Editing an antibody Fv against an HMA domain-containing protein

The surface covered on this target, an HMA domain-containing protein, runs along one face of a helix, through a loop bearing a proline and a histidine, and onto neighbouring strands and a second loop. It mixes small hydrophobic patches with acidic side chains.

Target sequence: MIRFSVPDMNCGHCTASIEKAIVTIDPHATVTCDLTARSVEVDSALDESALKAAILDAGYGSERQT

The binder is an antibody Fv with heavy (HC) and light (LC) variable domains.

Starting sequences: VH: QVQLVQSGAEVKKPGSSVKVSCKASGGTFDRYLISWVRQAPGQGLEYLGYIMPKFDLTNYNEKFKGRVTITADKSTSTAYMELSSLRSEDTAVYYCARTSRTSSSSSPRKMVWGQGTMVTVSS VL: DVVMTQSPLSLPVTLGQPASISCRSSQSLLPLGAKIRLNWFQQRPGQSPRRLIYKNSNRASGVPDRFSGSGSGTDFTLKISRVEAEDVGVYYCMQEGLHFSTFGQGTKLEIK

Backbone model:
């Protein structure tokens, strides 16, 4: 389980785009977006680097949270 | 409790197509991955592909060279698998399965299988 | 494509004795994102398959603790600590990769 800060994630279209980008690569991933916290929590076979790349492909910068 | 109910057995001629339905009950359909698997008589399981209805994302086994098409109708909670240009070797039981995305070792969601649909291809 | 190879293909076992089924992948499953997505399924005669083990070692809901999965890389094992009569059937391993899932050929477990 990896959690990211995604400061520019501000609407339902943003969360859907991020989820789609991740599940396109890993169809078994679980993606939970929190618009209030501007955070994305992912359970995936992809590592942190690959997840950041997928989130960026959806149009968003991200940083791993602790 | 969740059930997957498939359409009935079919007998088909070579060169024709078959479309098998898989109706889900109990819960949201679009949050799942719907997979299709077949089993020829006396043989093992063979994966055909999947659909993720929420995003209309599909992936197919290349072995079928574009003969398989998987679709879903979210309003009826029904997935479909169509196999075209049927051959005798396509004779099999066809299963659908609903796979939940597991988030931890204590995952609450079960994998659910349909009852199977026998498709017989004979001249 | 990742080829999954099971052994043995036929496994006669005495009731109450342990059984072990091997599954080998043609490629390491570790490059699939550092998590092992190896499943084991049971198919009893005349029934649909059911999942026994997911993510290599996790028992699915309702699966007895006599079933266990282990392994890494290319080599995986399903163990049954004490075989019971209801364990008769065919067992399949399956990898759930980033690309495409594939099954092993199956291992038929019989009571001798």
């Amino acid at each position: 389980m990896i959690r990211f800060s995604v400061p520019d994630m501000n609407c339902g279209h943003c969360t859907a785009s991020i989820e789609k980008a991740i599940v396109t690569i890993d169809p078994h991933a679980t993606v939970t977006c929190d618009l209030t916290a501007r955070s994305v929590e992912v359970d995936s076979a992809l590592d942190e680097s690959a997840l950041k790349a997928a989130i960026l492909d959806a149009g968003y910068g991200s940083e791993r949270q602790t | 409790q969740v059930q997957l109910v498939q359409s009935g057995a079919e007998v088909k001629k070579p060169g024709s197509s078959v479309k098998v339905s898989c109706k889900a009950s109990g819960g949201t359909f679009d949050r799942y991955l719907i997979s299709w698997v077949r089993q020829a008589p006396g043989q093992g399981l063979e994966y055909l592909g999947y659909i993720m209805p929420k995003f209309d994302l599909t992936n197919y086994n290349e072995k079928f060279k574009g003969r398989v098409t998987i679709t879903a109708d979210k309003s009826t909670s029904t997935a479909y698998m169509e196999l075209s240009s049927l051959r005798s070797e396509d004779t099999a039981v066809y299963y659908c399965a609903r796979t939940s995305r597991t988030s931890s070792s204590s995952s609450p969601r079960k994998m659910v299988w349909g009852q199977g649909t026998m498709v017989t291809v004979s001249s | 494509d990742v080829v999954m190879t099971q052994s043995p293909l036929s496994l006669p076992v005495t009731l109450g004795q342990p059984a072990s089924i091997s599954c080998r992948s043609s490629q390491s499953l570790l490059p699939l994102g550092a998590k092992i997505r190896l499943n084991w399924f049971q198919q009893r005669p005349g029934q649909s398959p059911r999942r026994l083990i997911y993510k290599n070692s996790n028992r699915a809901s309702g699966v007895p603790d006599r079933f266990s999965g282990s392994g890494s890389g290319t080599d995986f094992t399903l163990k049954i600590s004490r075989v019971e009569a209801e364990d008769v059937g065919v067992y399949y391993c399956m990898q759930e990769g980033l690309h495409f899932s594939t099954f092993g050929q199956g291992t038929k477990l019989e009571i001798k």

All structures and binding outcomes here are computed predictions, and none comes from an experiment. Numbering is sequential along each chain and follows no antibody scheme.

In the starting model, HC F55 lies against target E19, K20 and V23, while HC L33, Y50 and M52 surround target P27. HC K54 and R101 form salt bridges with target E19, LC R37 with target D26, and LC K35 and K55 with target D43. Each step edits the reference, the best design so far, and is compared with it.

Step 1 makes HC F55R and LC G33F, and the result is expected to be a much weaker binder. HC F55 had covered the target helix, whereas LC G33 only grazed target A45. The variant cannot be placed reliably, so its contacts are unknown. Putting a charge beside target V23 and K20 is a plausible cost.

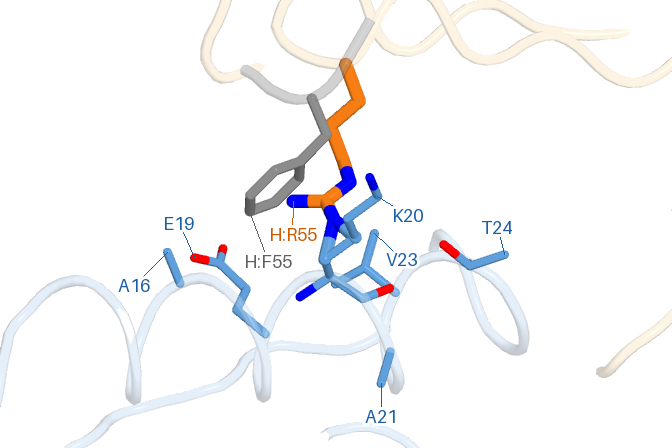
HC F55R, with the old side chain gray, the new one orange and target residues including E19, K20 and V23 blue. Here and below, any dashes link polar atoms that lie close in one sampled model; the text follows the consensus of the predictions, so the two can differ.

Step 2 combines HC Y50T, F55A and T99V, and a much weaker binder is expected. The edits remove the rings resting on target P27 and the helix, while HC T99 had no steady contact. No dependable binding pose emerges, but smaller side chains would probably leave those patches uncovered.

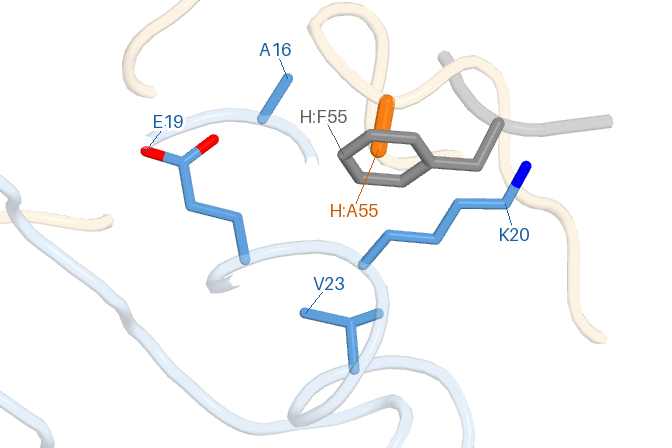
HC F55A beside target A16, E19, K20 and V23.

Step 3, HC K54N with LC E96H and L98W, is expected to give a weaker binder. The original residues paired with target E19, touched target H28, and lay against target D26, A45 and L46, respectively. The new arrangement is uncertain, so lost charge pairing and crowding by tryptophan are only possibilities.

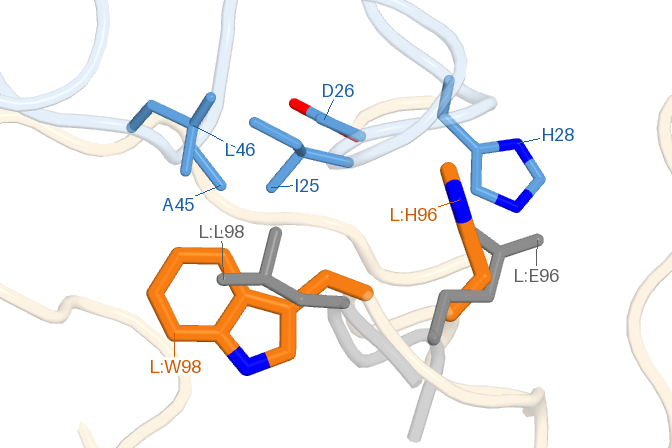
LC L98W and E96H near target D26, H28, A45 and L46.

Step 4 makes HC M52N and LC S101D, and the result is expected to be a stronger binder. LC S101 barely reached target H28, but aspartate hydrogen-bonds to it, a natural pairing of carboxylate and imidazole. HC N52 gives up most of methionine's contact with target V23 and P27, while HC L57 gains contact with target V23. The hydrogen bond may drive the gain, though neither edit is tested alone. Both enter the reference.

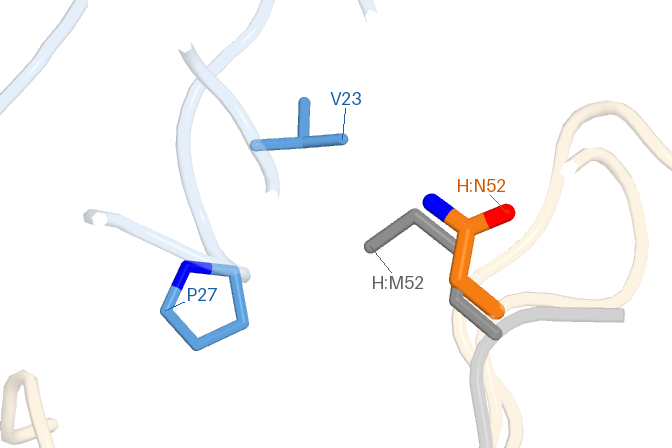
HC M52N beside target V23 and P27.

Step 5 pairs HC R31N with LC G33K, and a stronger binder is expected. HC position 31 has no steady contact before or after. LC K33, unlike the glycine, rests against target D47 and makes a backbone-to-backbone hydrogen bond with it. Since that bond needs no lysine charge, the benefit may lie in loop shape. Both edits are carried forward.

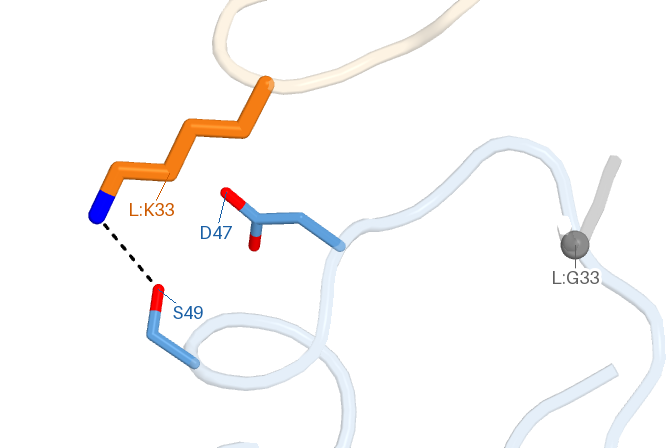
LC G33K near target D47 and S49, with the old binder laid onto the new pose.

Step 6, HC I34V with LC K33G, is expected to give a weaker binder. Restoring glycine removes the contacts with target D47, and LC D101 sits less closely against target H28. HC position 34 makes no steady contact either way, so the LC edit is the likelier cause. The reference stands.

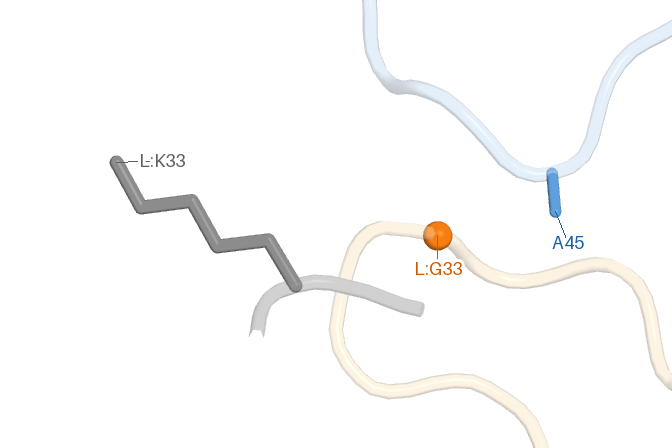
LC K33G near target A45, with the old binder laid onto the new pose.

Step 7 combines HC I34V with LC L29V and K33G, and binding is expected to be about the same. The target D47 contacts vanish again, and neither valine engages the target. The only difference from step 6 is LC L29V, which seems to offset the loss, perhaps by adjusting the loop from within. The reference is unchanged.

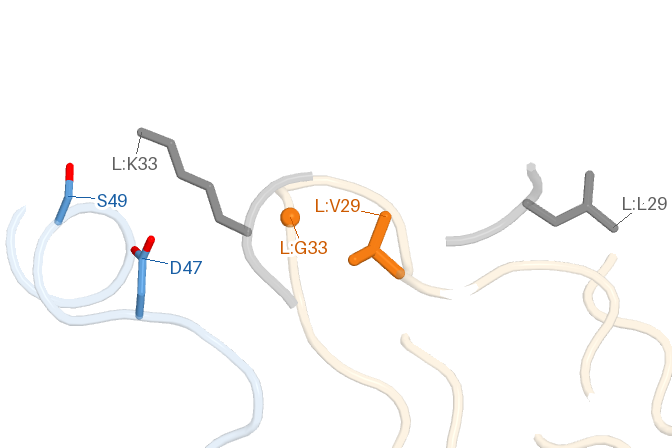
LC K33G and L29V, with target D47 and S49.

Step 8 makes HC L57N with LC K33N and E96L, and the result is expected to be a much weaker binder. The polar HC N57 only brushes target V23 and T24, which leucine had covered. LC N33 trades target D47 for a hydrogen bond to the backbone of target S44, and LC K35 loses its backbone bond to target A45. LC L96 still touches target H28, but LC D101 loses its packing there. Several losses probably add up.

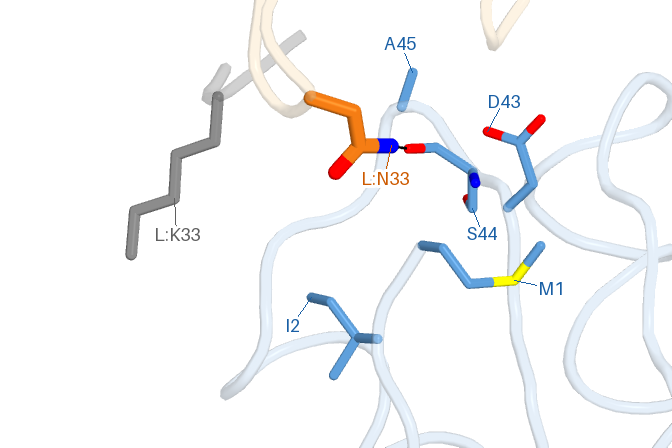
LC K33N near target D43, S44 and A45, with the old binder laid onto the new pose.

Step 9 pairs HC L33F with LC A34L, and a weaker binder is expected. HC F33 meets target H28 as leucine did, and LC position 34 still only grazes target A45, while LC R37 loses contact with that alanine. The added bulk gains nothing visible and may disturb its neighbours.

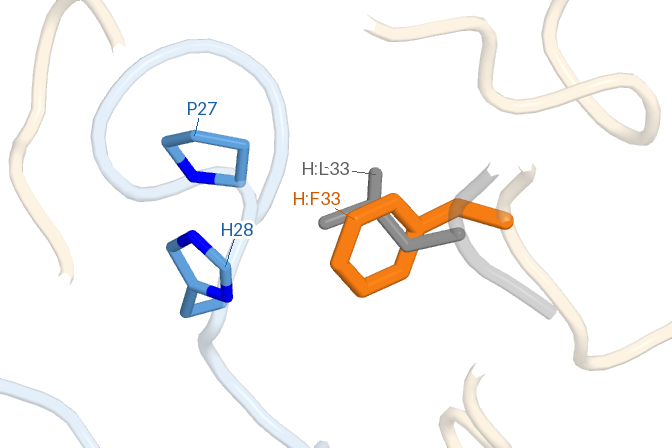
HC L33F beside target P27 and H28.

Step 10, LC R37W, L98S and D101G, is expected to give a much weaker binder. Tryptophan keeps contact with target A45 but loses arginine's salt bridge to target D26 and its contact with target H28. Serine no longer rests on target D26, and glycine gives up the hydrogen bond to target H28. Stripping so many partners from one target loop likely explains the drop.

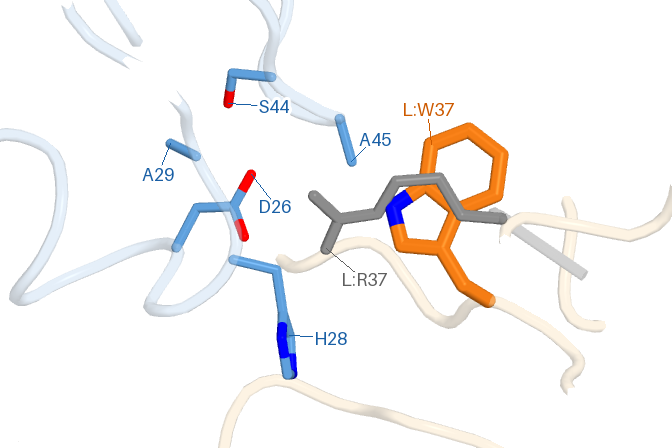
LC R37W near target D26, H28, S44 and A45.

Step 11 makes HC Y50F and LC K55H, and the result is expected to be a weaker binder. Phenylalanine stays on target P27 and also reaches target H28. Histidine, shorter than lysine and mostly neutral, loses the salt bridge to target D43, which may be the main cost. HC L57 also slips off target T24, and LC K35 loses its backbone bond to target A45.

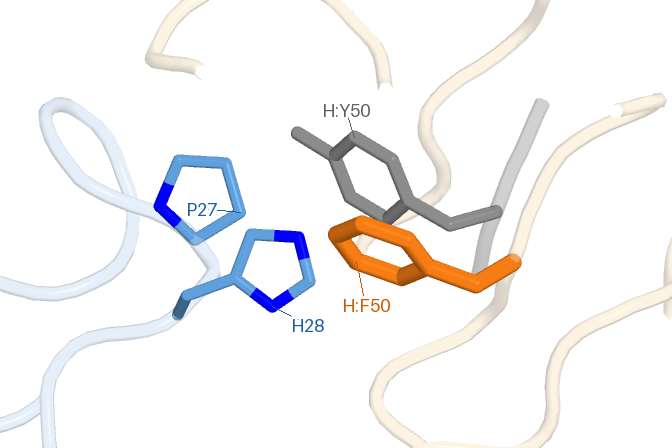
HC Y50F beside target P27 and H28.

Step 12 pairs HC Y50W with LC R37Y, and a much weaker binder is expected. HC W50 still covers target P27. LC Y37 retains target A45 but lets go of target D26 and H28. As in step 10, an aromatic ring seems a poor substitute for a positive charge beside this acidic surface.

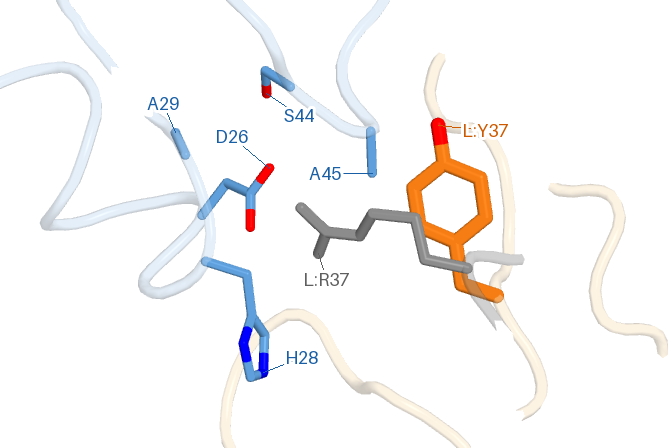
LC R37Y near target D26, H28, S44 and A45.

Step 13, HC L57T with LC K35V, is expected to give a much weaker binder. Threonine loses leucine's hold on target V23 and T24. Valine loses the backbone bond to target A45 and only skims target D43 and S44. Both new residues are short and beta-branched, which may limit reach and alter backbone shape.

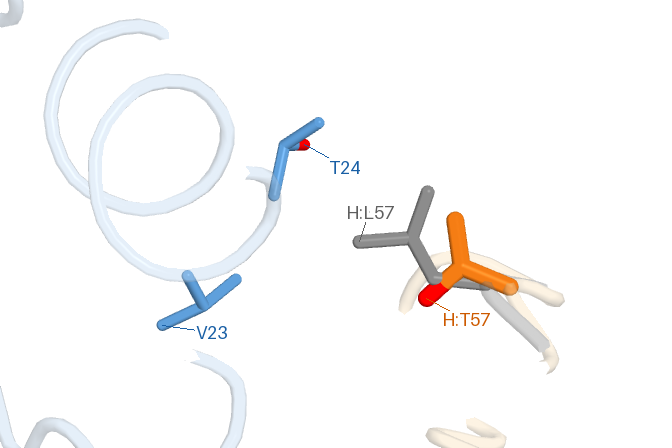
HC L57T beside target V23 and T24.

Step 14 makes LC L29V, L38V and F100I, and the result is expected to be a stronger binder. None of these positions steadily touches the target before or after. Elsewhere, LC R37 moves from target D26 and H28 to a salt bridge with target D43 and a hydrogen bond to the backbone of target S44, while HC K54 settles against target E19. The smaller side chains may act indirectly by repositioning the loops. All three join the reference.

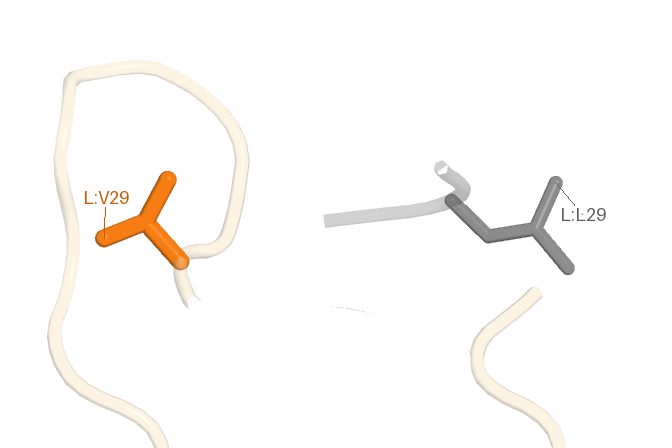
LC L29V, with the old binder laid onto the new pose and no target residue close enough to draw.

Step 15 pairs LC L32G with LC D101P, and a weaker binder is expected. Glycine abandons the hydrophobic contact with target L46, although LC L98 picks that residue up. Proline still touches target H28 but has no side-chain group to hydrogen-bond with it. Either loss could matter.

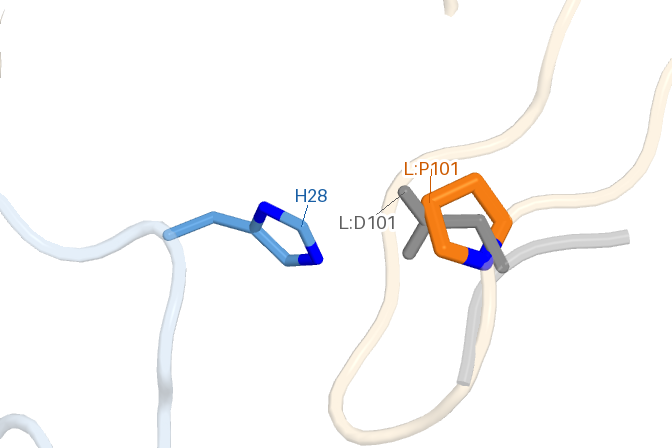
LC D101P beside target H28.

Step 16, HC S100D with LC L32I, is expected to leave binding essentially unchanged. Isoleucine covers target L46 as leucine did, and HC position 100 loses only a glancing contact with target T30. Neither edit is kept.

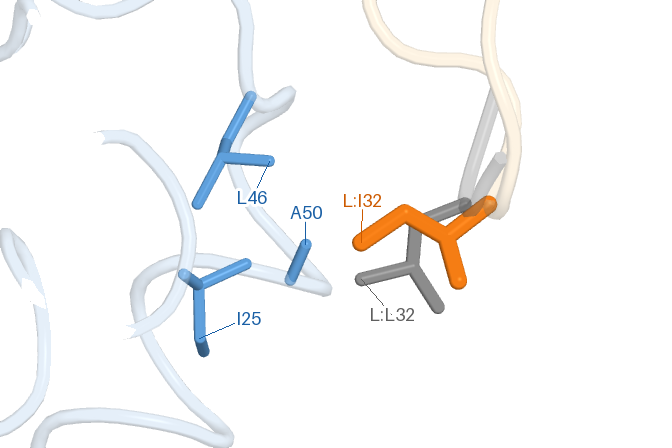
LC L32I near target I25, L46 and A50.

Step 17 makes LC L32I and D101L, and the result is expected to be a weaker binder. LC I32 again covers target L46, but LC L101 loses the hydrogen bond to target H28 and scarcely reaches it. LC R37 also swings from target D43 and S44 back to target D26. Since isoleucine was tolerated in step 16, losing the aspartate is the likelier cause.

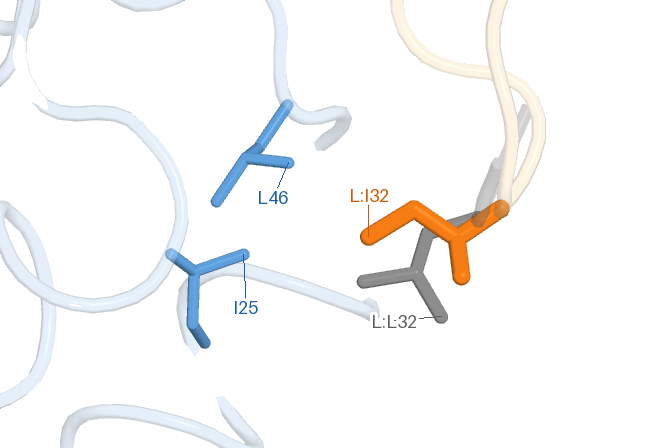
LC L32I near target I25 and L46.

The best design overall is the reference from step 14, which is expected to be a much stronger binder than the start. It carries HC R31N and M52N, and LC L29V, G33K, L38V, F100I and S101D.

Final sequences: VH: QVQLVQSGAEVKKPGSSVKVSCKASGGTFDNYLISWVRQAPGQGLEYLGYINPKFDLTNYNEKFKGRVTITADKSTSTAYMELSSLRSEDTAVYYCARTSRTSSSSSPRKMVWGQGTMVTVSS VL: DVVMTQSPLSLPVTLGQPASISCRSSQSVLPLKAKIRVNWFQQRPGQSPRRLIYKNSNRASGVPDRFSGSGSGTDFTLKISRVEAEDVGVYYCMQEGLHIDTFGQGTKLEIK

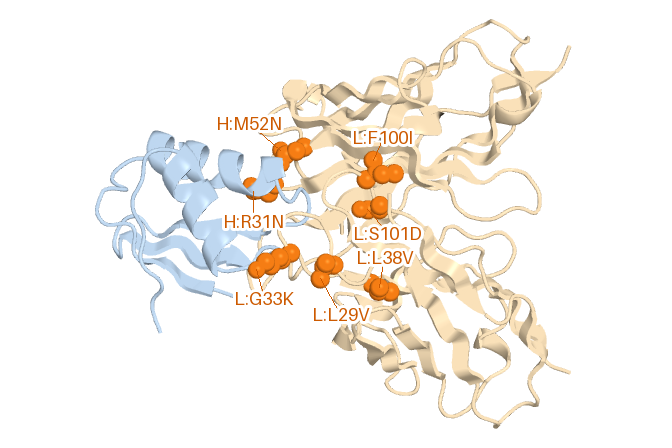
The final complex, with the target pale blue, the binder pale orange and side chains that differ from the start as orange spheres.

Because every step combines edits, preferences at single positions are inferences. On the target helix and P27, the predictions favor hydrophobic cover: aromatic rings at HC 50 and 55, and leucines at HC 33 and 57. They also favor leucine or isoleucine at LC 32 against target L46, and leucine at LC 98 beside target D26.

Around these patches, they favor positive charges facing the acids, with HC K54 and R101 at target E19, and HC R109, LC R37 and LC K55 at target D43. Aspartate at LC 101 suits target H28, and the backbone of LC K35 should stay paired with target A45. Smaller aliphatic residues at LC 29, 38 and 100 are favored as a group. LC K33 is retained, though target D47 is not among the final model's main contacts.

The predictions disfavor variants that shrink HC 55 or 57 or make them polar, put an aromatic ring at LC 37, remove the charge at LC 55, add bulk at HC 33 and LC 34 together, or give up the hydrogen bond from LC 101 to target H28.